Researcher: The target is a coil containing protein from a Pseudomonadota bacterium, possibly just one domain of it: MKYLKIDKCEAFNRRVSELAQARSMEPPREQNTLDLLEVMVNGMPQGGFDPATMKKRLRLMDVIEQARTNGMADQVGFEDADFEELKACAKSAKWVMLSADIVALTDEIEAGGSGS

The starting binder is a nanobody, numbered sequentially along its chain like the target: EVQLVESGGGLVQAGGSLGLSCSASGLIFSDNDMGWYRQAPGKQREFVARISPSGSTKYADTVKGRFTISRDNAKNTVYLQMNSLKPEDTAVYYCSSVDRFFFEYWGQGTLVTVSS

Backbone model:
Amino acid sequence: MKYLKIDKCEAFNRRVSELAQARSMEPPREQNTLDLLEVMVNGMPQGGFDPATMKKRLRLMDVIEQARTNGMADQVGFEDADFEELKACAKSAKWVMLSADIVALTDEIEAGGSGS
Amino acid sequence: EVQLVESGGGLVQAGGSLGLSCSASGLIFSDNDMGWYRQAPGKQREFVARISPSGSTKYADTVKGRFTISRDNAKNTVYLQMNSLKPEDTAVYYCSSVDRFFFEYWGQGTLVTVSS
């Protein structure tokens, strides 16, 4: 099992609020680590999803949704094989803004999360 | 994949009314800011109206009192009711969506022609 901490992503939310205000838009609801993971996992591979990749991504989404519905979780855990797919997701993800939280999460994933 | 498909465009006489709709797929519609923009020949695309996830609306000054934006989250559809149309409203109208991560999506546009 590999674990990622569920943080409030304050820098990301501040940046999003700044962008919303600049466009006179309602700021989105606050996002946390699980929301950023969802973006990474939903990123389409070049050429689309083959069935094997689709199965791995659906398992990752199930883990994220289970953690979201737990409500009290301060971390999310992945089986080792699923964490390897998550590394691939993080490496290929594209974002439309600079954010220290995106970089920190990407780095945590690449380092293998917190242990065992 | 995200798709936004506009419909309802056409030819209408000045003083008339026309309703546009935009069907969205591949996104979490209830989380997204939805909007309409227009582009007249030889001009830059301009903001027309937007409606937030909570239902808050904003309008360009040139359309206030004449145009109404609304959304139906159950149908994943945003609408633009255009009343008291003027020749100056002639443009291609584009549906837009901005998600909670500020990814932006656009439709192909629908032509509205207002004859005098």

What does the site look like?

Modeller: The target's helices supply F12, V16, L19, A20, R23, D35, E38 and V39. Its loops supply the stretch from S24 to R29, along with Q31 and K94 to M97. All structures and binding effects here are computational predictions, with no experimental measurements behind them.

The binder's CDR3 covers the hydrophobic part: F101 lies against target F12, Q31, D35 and V39, F102 against V16, L19, A20 and M25, and F103 against V39, W95 and V96. CDR2 meets the target from R23 to E26. Salt bridges join binder D31 to target R29, binder R100 to target D35 and E38, and binder E104 to target R23.

Researcher: What happens with R50L in CDR2, plus R100H and E104D in CDR3?

Modeller: That variant is predicted to be very harmful. Binder R50 starts out resting on target M25 and hydrogen bonding to the R23 backbone, while R100 and E104 form salt bridges. All the replacements are shorter and may not reach those partners, but the variant cannot be placed reliably, and no single change can be blamed.

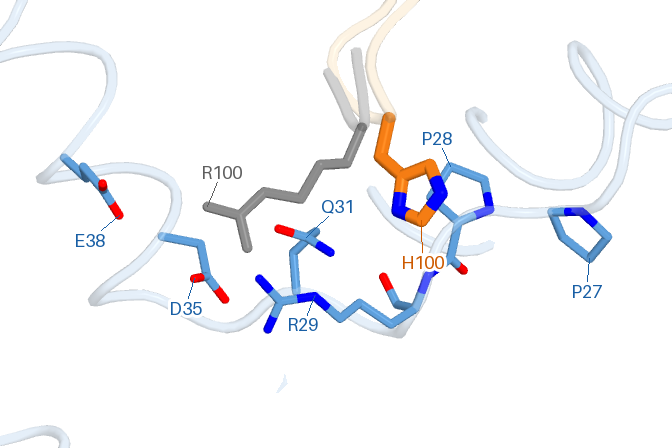
R100H, laid onto the earlier design's pose near target R29, Q31, D35 and E38, with the old side chain gray, the new one orange and target residues blue. Here and below, any dashes link polar atoms that lie close in one sampled model; the text counts only contacts that most of the models share.

Researcher: And R100Y alone?

Modeller: It too is predicted to be very harmful, and leaves the binding arrangement uncertain. The binder's arginine runs along target P28, R29 and Q31, hydrogen bonds to Q31 and pairs with acidic D35 and E38. A rigid, neutral tyrosine probably cannot follow that path or replace the charge.

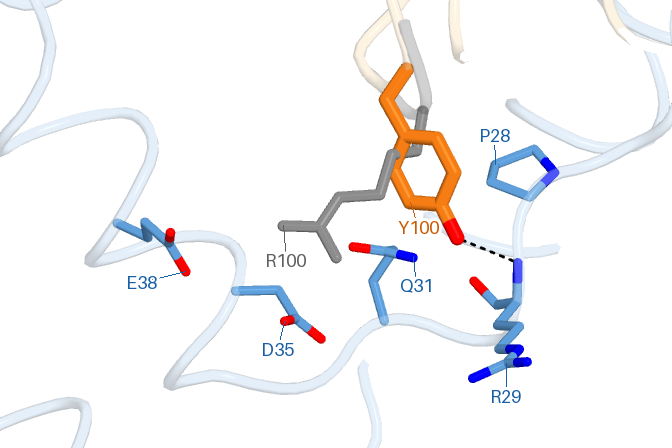
R100Y beside target P28, R29, Q31, D35 and E38.

Researcher: How does D33Y in CDR1 fare?

Modeller: It is predicted to be harmless, with no clear gain. Tyrosine keeps the aspartate's contact with target M25 and adds a hydrogen bond to the E26 backbone, while binder R50 gains one to the target's S24 backbone. However, binder S54 loses its backbone bond to E26 and binder F102 leaves M25, so the effects may cancel. The starting design stays.

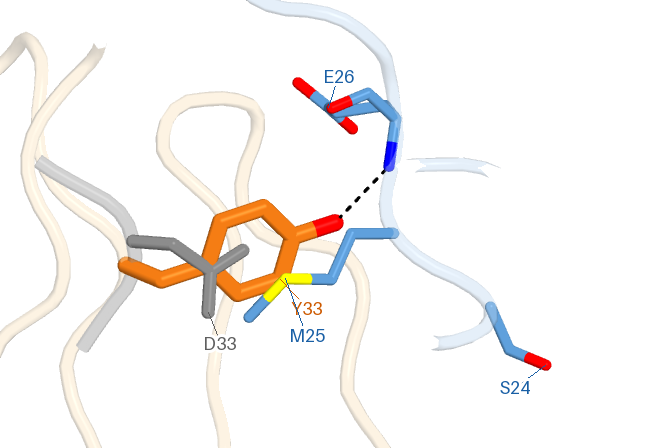
D33Y beside target S24, M25 and E26.

Researcher: What about S52G in CDR2?

Modeller: This change is predicted to be helpful, and the variant becomes the best design so far. Serine touches and hydrogen bonds to target E26, whereas glycine hardly reaches it. Its neighbours take over: binder P53 settles against E26, and binder S56 hydrogen bonds to it through both backbone and side chain. Removing the side chain seems to let the loop close around the glutamate.

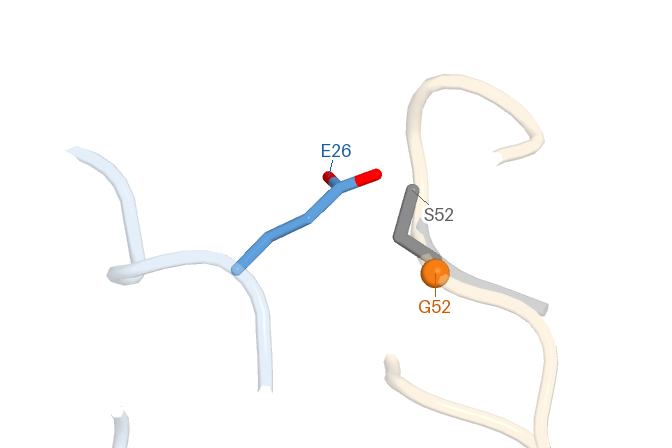
S52G beside target E26.

Researcher: With G52 in place, what does R50Y do?

Modeller: It is predicted to be harmful. Both side chains rest on target M25, but the arginine's hydrogen bond to the target's R23 backbone is exchanged for a tyrosine bond to the E26 backbone. In this setting, the hold on R23 may be worth more.

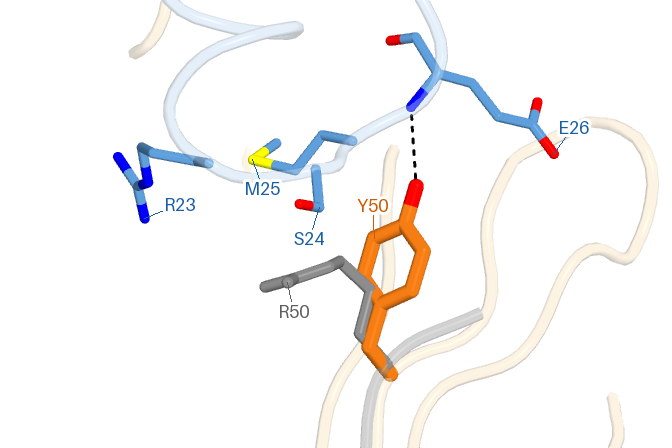
R50Y beside target R23, S24, M25 and E26.

Researcher: And R100L?

Modeller: Leucine here is predicted to be harmful. It still lies along target P28, R29 and Q31, but gives up the hydrogen bond to Q31 and the salt bridges with D35 and E38. Those apparently outweigh any relief from removing a positive charge near target R29.

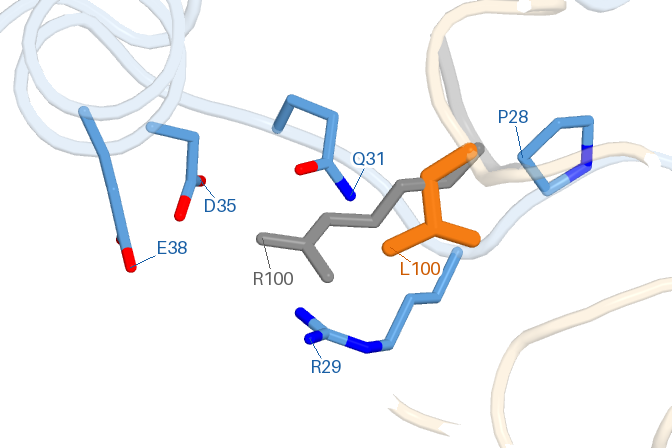
R100L beside target P28, R29, Q31, D35 and E38.

Researcher: What about R50L on its own?

Modeller: That is predicted to be very harmful, and no dependable complex emerges. Leucine might suit target M25, but it cannot hydrogen bond to the target backbone as arginine and tyrosine do. Reach and a polar tip both seem to matter.

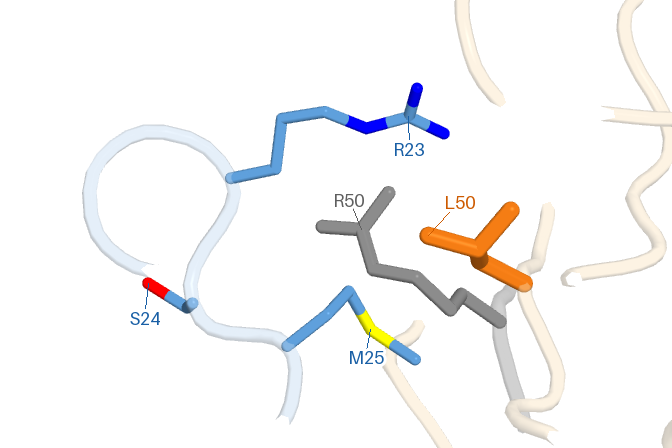
R50L beside target R23, S24 and M25.

Researcher: How does K58R in CDR2 compare?

Modeller: The swap is predicted to be harmless, though not an improvement, so the binder keeps K58. Arginine preserves the charge and the contact with target S24. The lysine's hydrogen bond to S24 goes, as does binder S56's backbone bond to target E26, at little apparent cost.

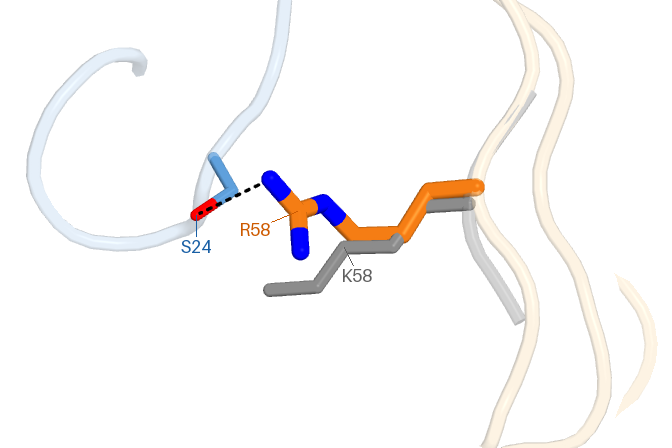
K58R beside target S24.

Researcher: Take G52D, V98L and R100P together.

Modeller: The combination is predicted to be very harmful, with no trustworthy placement. Aspartate brings negative charge close to target E26, leucine enlarges the CDR3 residue resting on target M25, and proline removes the arginine's salt bridges while constraining the backbone. Any of these could contribute.

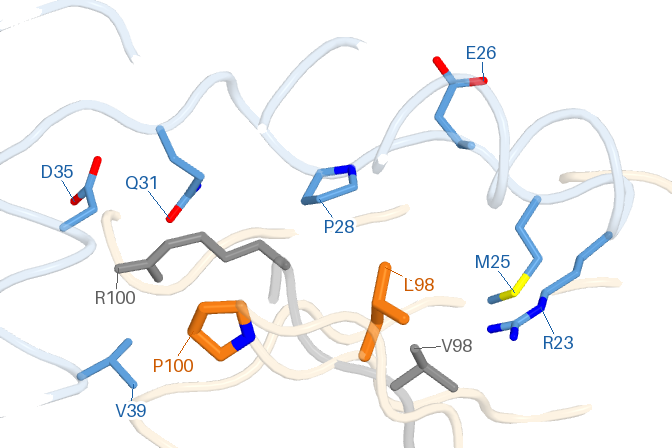
R100P and V98L near target M25, P28, Q31 and D35.

Researcher: What does G52F do?

Modeller: It is predicted to be very harmful, and the binder's position becomes unclear. Glycine only grazes target E26, but that need not mean there is space to fill. A phenyl ring probably crowds the loop where it wraps the glutamate.

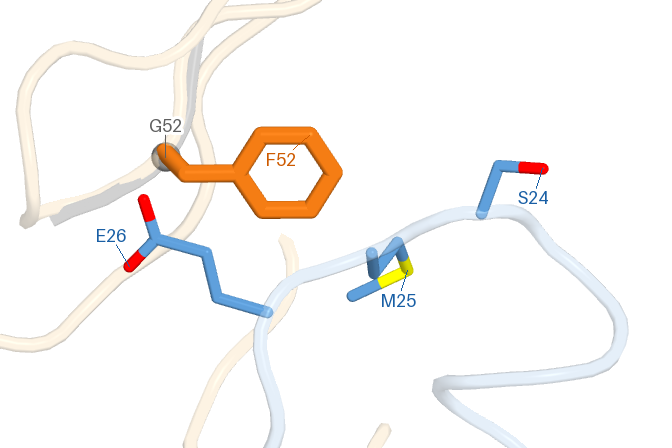
G52F, laid onto the earlier design's pose, near target S24, M25 and E26.

Researcher: And R100Q?

Modeller: Glutamine is predicted to be harmful. Of the arginine's contacts, it retains only the packing against target Q31. Polarity alone seems insufficient without the length and charge to engage target D35 and E38.

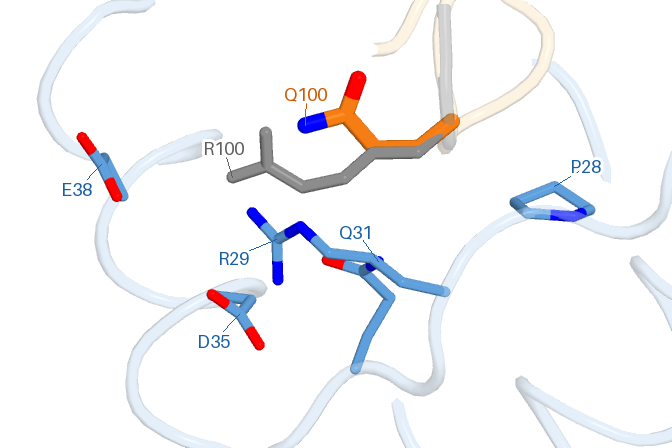
R100Q beside target P28, R29, Q31, D35 and E38.

Researcher: What about G52S with V98L and R100P?

Modeller: This set is predicted to be very harmful. Serine regains its bond to target E26, but binder P53 and S56 lose their hold on it. Leucine rests on target M25 as valine does, while proline touches only target P28 and forms no salt bridges. Binder F102 picks up target M97, evidently too little to offset the likely costs at binder positions 52 and 100.

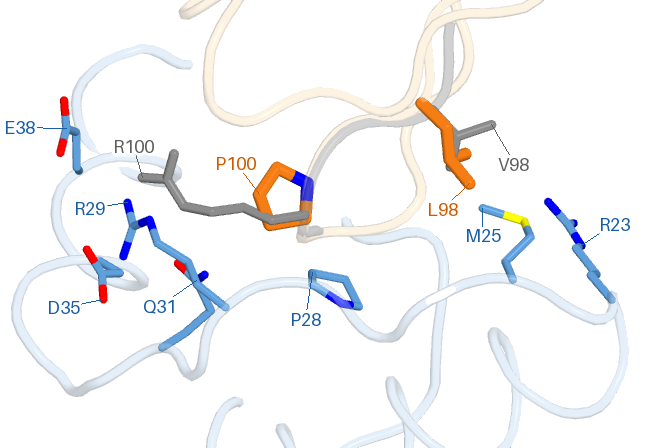
R100P and V98L near target M25, P28, D35 and E38.

Researcher: How about G52D, S54G and F101N?

Modeller: Together they are predicted to be very harmful, and the modelled complex is unreliable. Aspartate may repel target E26, glycine removes the serine hydroxyl that bonds to it, and asparagine offers a polar group to hydrophobic target F12 and V39. Their shares cannot be separated.

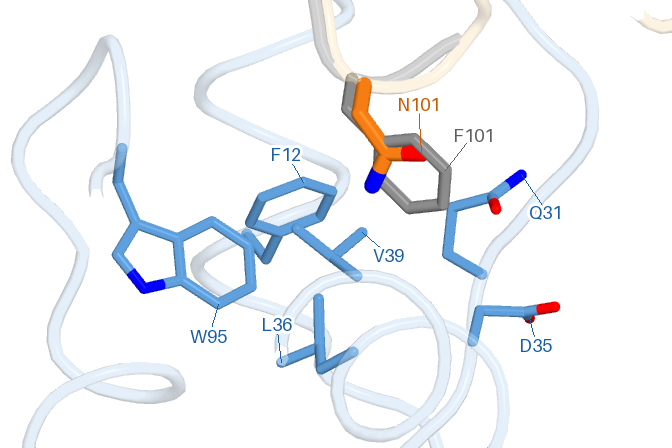
F101N, laid onto the earlier design's pose, near target F12, Q31, D35 and V39.

Researcher: And D33Y, K58R and F101V?

Modeller: These are predicted to be helpful as a group, and all carry forward into the best design so far. Binder Y33 covers target M25 and E26 and bonds to the E26 backbone. Binder R58 touches target S24 without the lysine's hydrogen bond. Binder V101 keeps target F12 and V39 but releases Q31 and D35, where binder R100 gains packing on D35 and backbone hydrogen bonds with both. Binder S56 loses its backbone bond to target E26, and binder F103 leaves target V39.

The smaller valine may make room for R100. Still, F101V never appears alone, so it cannot take the credit, even though the other changes make little difference singly.

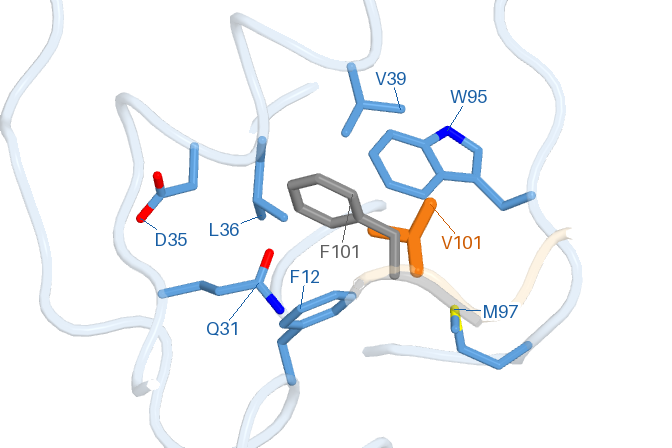
F101V beside target F12, Q31, D35 and V39.

Researcher: From there, what do Y33D, G52E and R58D do?

Modeller: They are predicted to be very harmful, leaving no convincing binding arrangement. The binder gives up the tyrosine on target M25 and E26 and the arginine on target S24. It also gathers negative charges around the loop bearing target E26, so repulsion is a plausible cause.

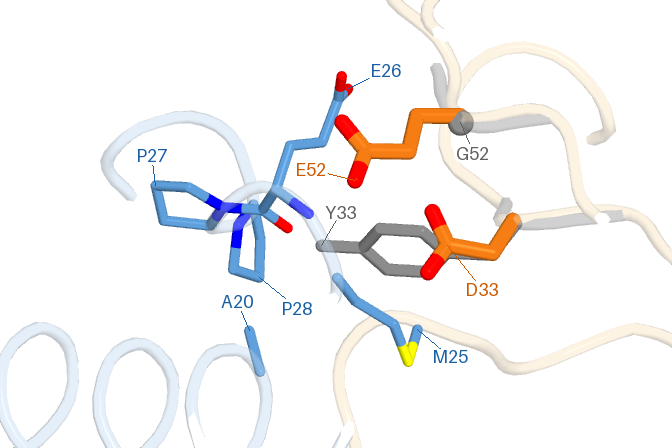
Y33D and G52E, laid onto the earlier design's pose, near target M25, E26, P27 and P28.

Researcher: What about Y33R?

Modeller: Arginine there is predicted to be very harmful, and its contacts cannot be trusted. Losing the ring against target M25 and E26 is an incomplete explanation, since aspartate is tolerated earlier. Perhaps a long, positive side chain fits poorly among the binder's other arginines.

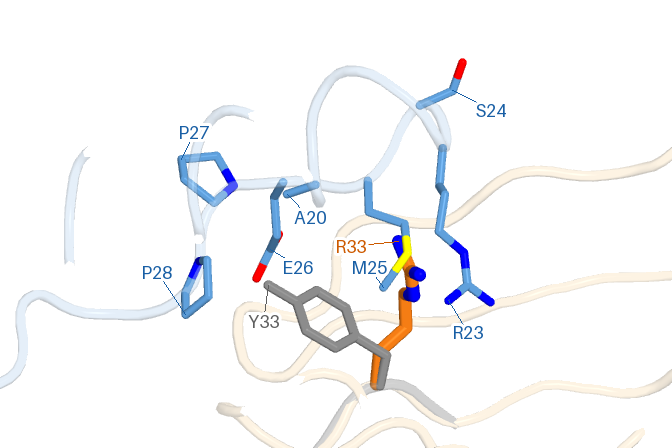
Y33R, laid onto the earlier design's pose, near target M25, E26, P27 and P28.

Researcher: And D31K, R50Y and G52R?

Modeller: That variant is predicted to be very harmful, with the binder's placement in doubt. Lysine in CDR1 turns a salt bridge with target R29 into a likely repulsion, and arginine puts bulk where glycine sits beside target E26. These could mask whatever tyrosine does against target M25.

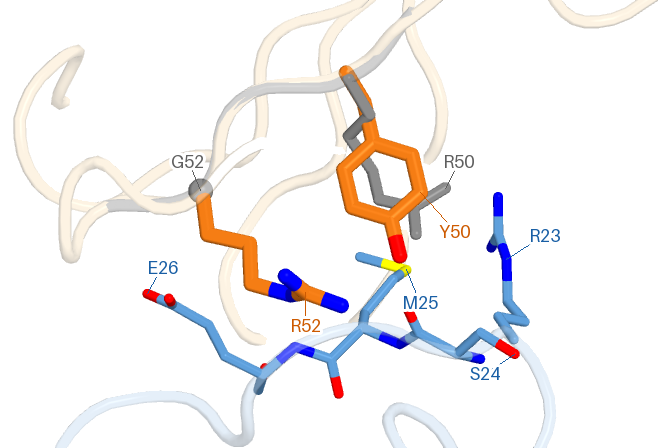
R50Y and G52R, laid onto the earlier design's pose, near target R23, S24, M25 and E26.

Researcher: What does R50Y alone do in the best design so far?

Modeller: Here it is predicted to be helpful, and it is kept. In this background, binder R50 only rests on target M25 and has no bond to target R23 to lose. Tyrosine keeps M25 and adds a hydrogen bond to the target's E26 backbone. Binder R58 now bonds to the backbone of target R23 and S24, although binder F102 loses touch with target P28. R58 appears to inherit the old job of R50, which could explain why the same change is harmful earlier.

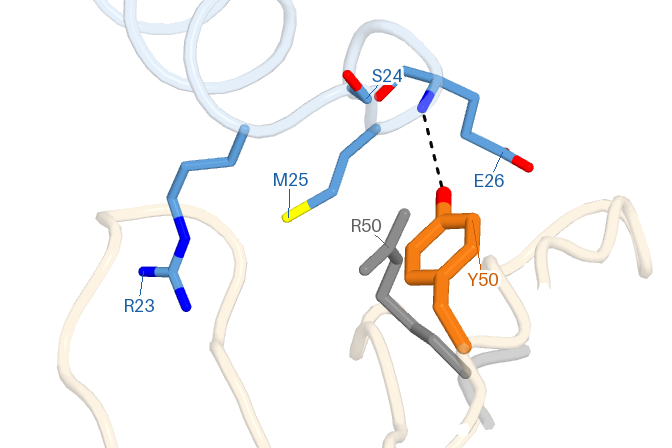
R50Y beside target R23, S24, M25 and E26.

Researcher: Which design is best overall?

Modeller: That one, carrying D33Y, R50Y, S52G, K58R and F101V. It is predicted to be far better than the start, with a confidently modelled interface. Its sequence is: EVQLVESGGGLVQAGGSLGLSCSASGLIFSDNYMGWYRQAPGKQREFVAYIGPSGSTRYADTVKGRFTISRDNAKNTVYLQMNSLKPEDTAVYYCSSVDRVFFEYWGQGTLVTVSS

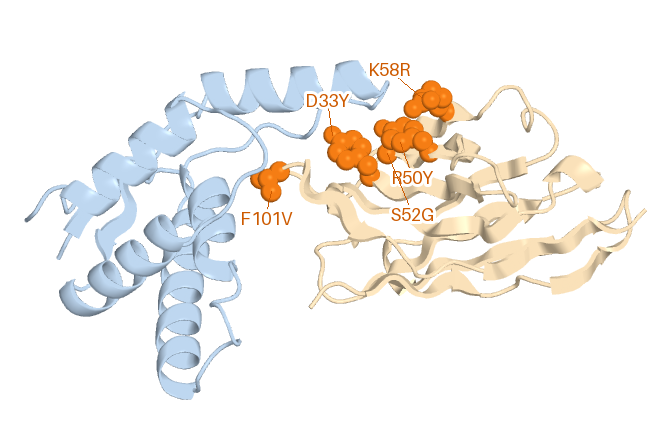
The whole final complex, with the target pale blue, the binder pale orange and side chains that differ from the start as orange spheres.

Researcher: So what does this target want from a binder?

Modeller: The predictions favor a close wrap around the target's R23 to E26 stretch. Binder Y33 and Y50 cover M25 and bond to the E26 backbone, with Y50 favored only in the background that includes Y33, R58 and V101. Glycine at binder position 52 appears to let P53, S54 and S56 gather around target E26.

In CDR3, they favor a long, positive arginine at position 100, reaching target Q31, D35 and E38. Hydrophobic side chains follow it: V101 on target F12 and V39, F102 on V16, L19, A20 and M25, and F103 on K94 and V96. Acidic binder D31 and E104 pair with target R29 and R23, though neither is changed alone.

They argue against replacing binder R100, adding bulk at binder position 52, and using leucine at 50 or arginine at 33. Extra negative charge near target E26 also looks unfavorable, although that evidence comes only from combined changes.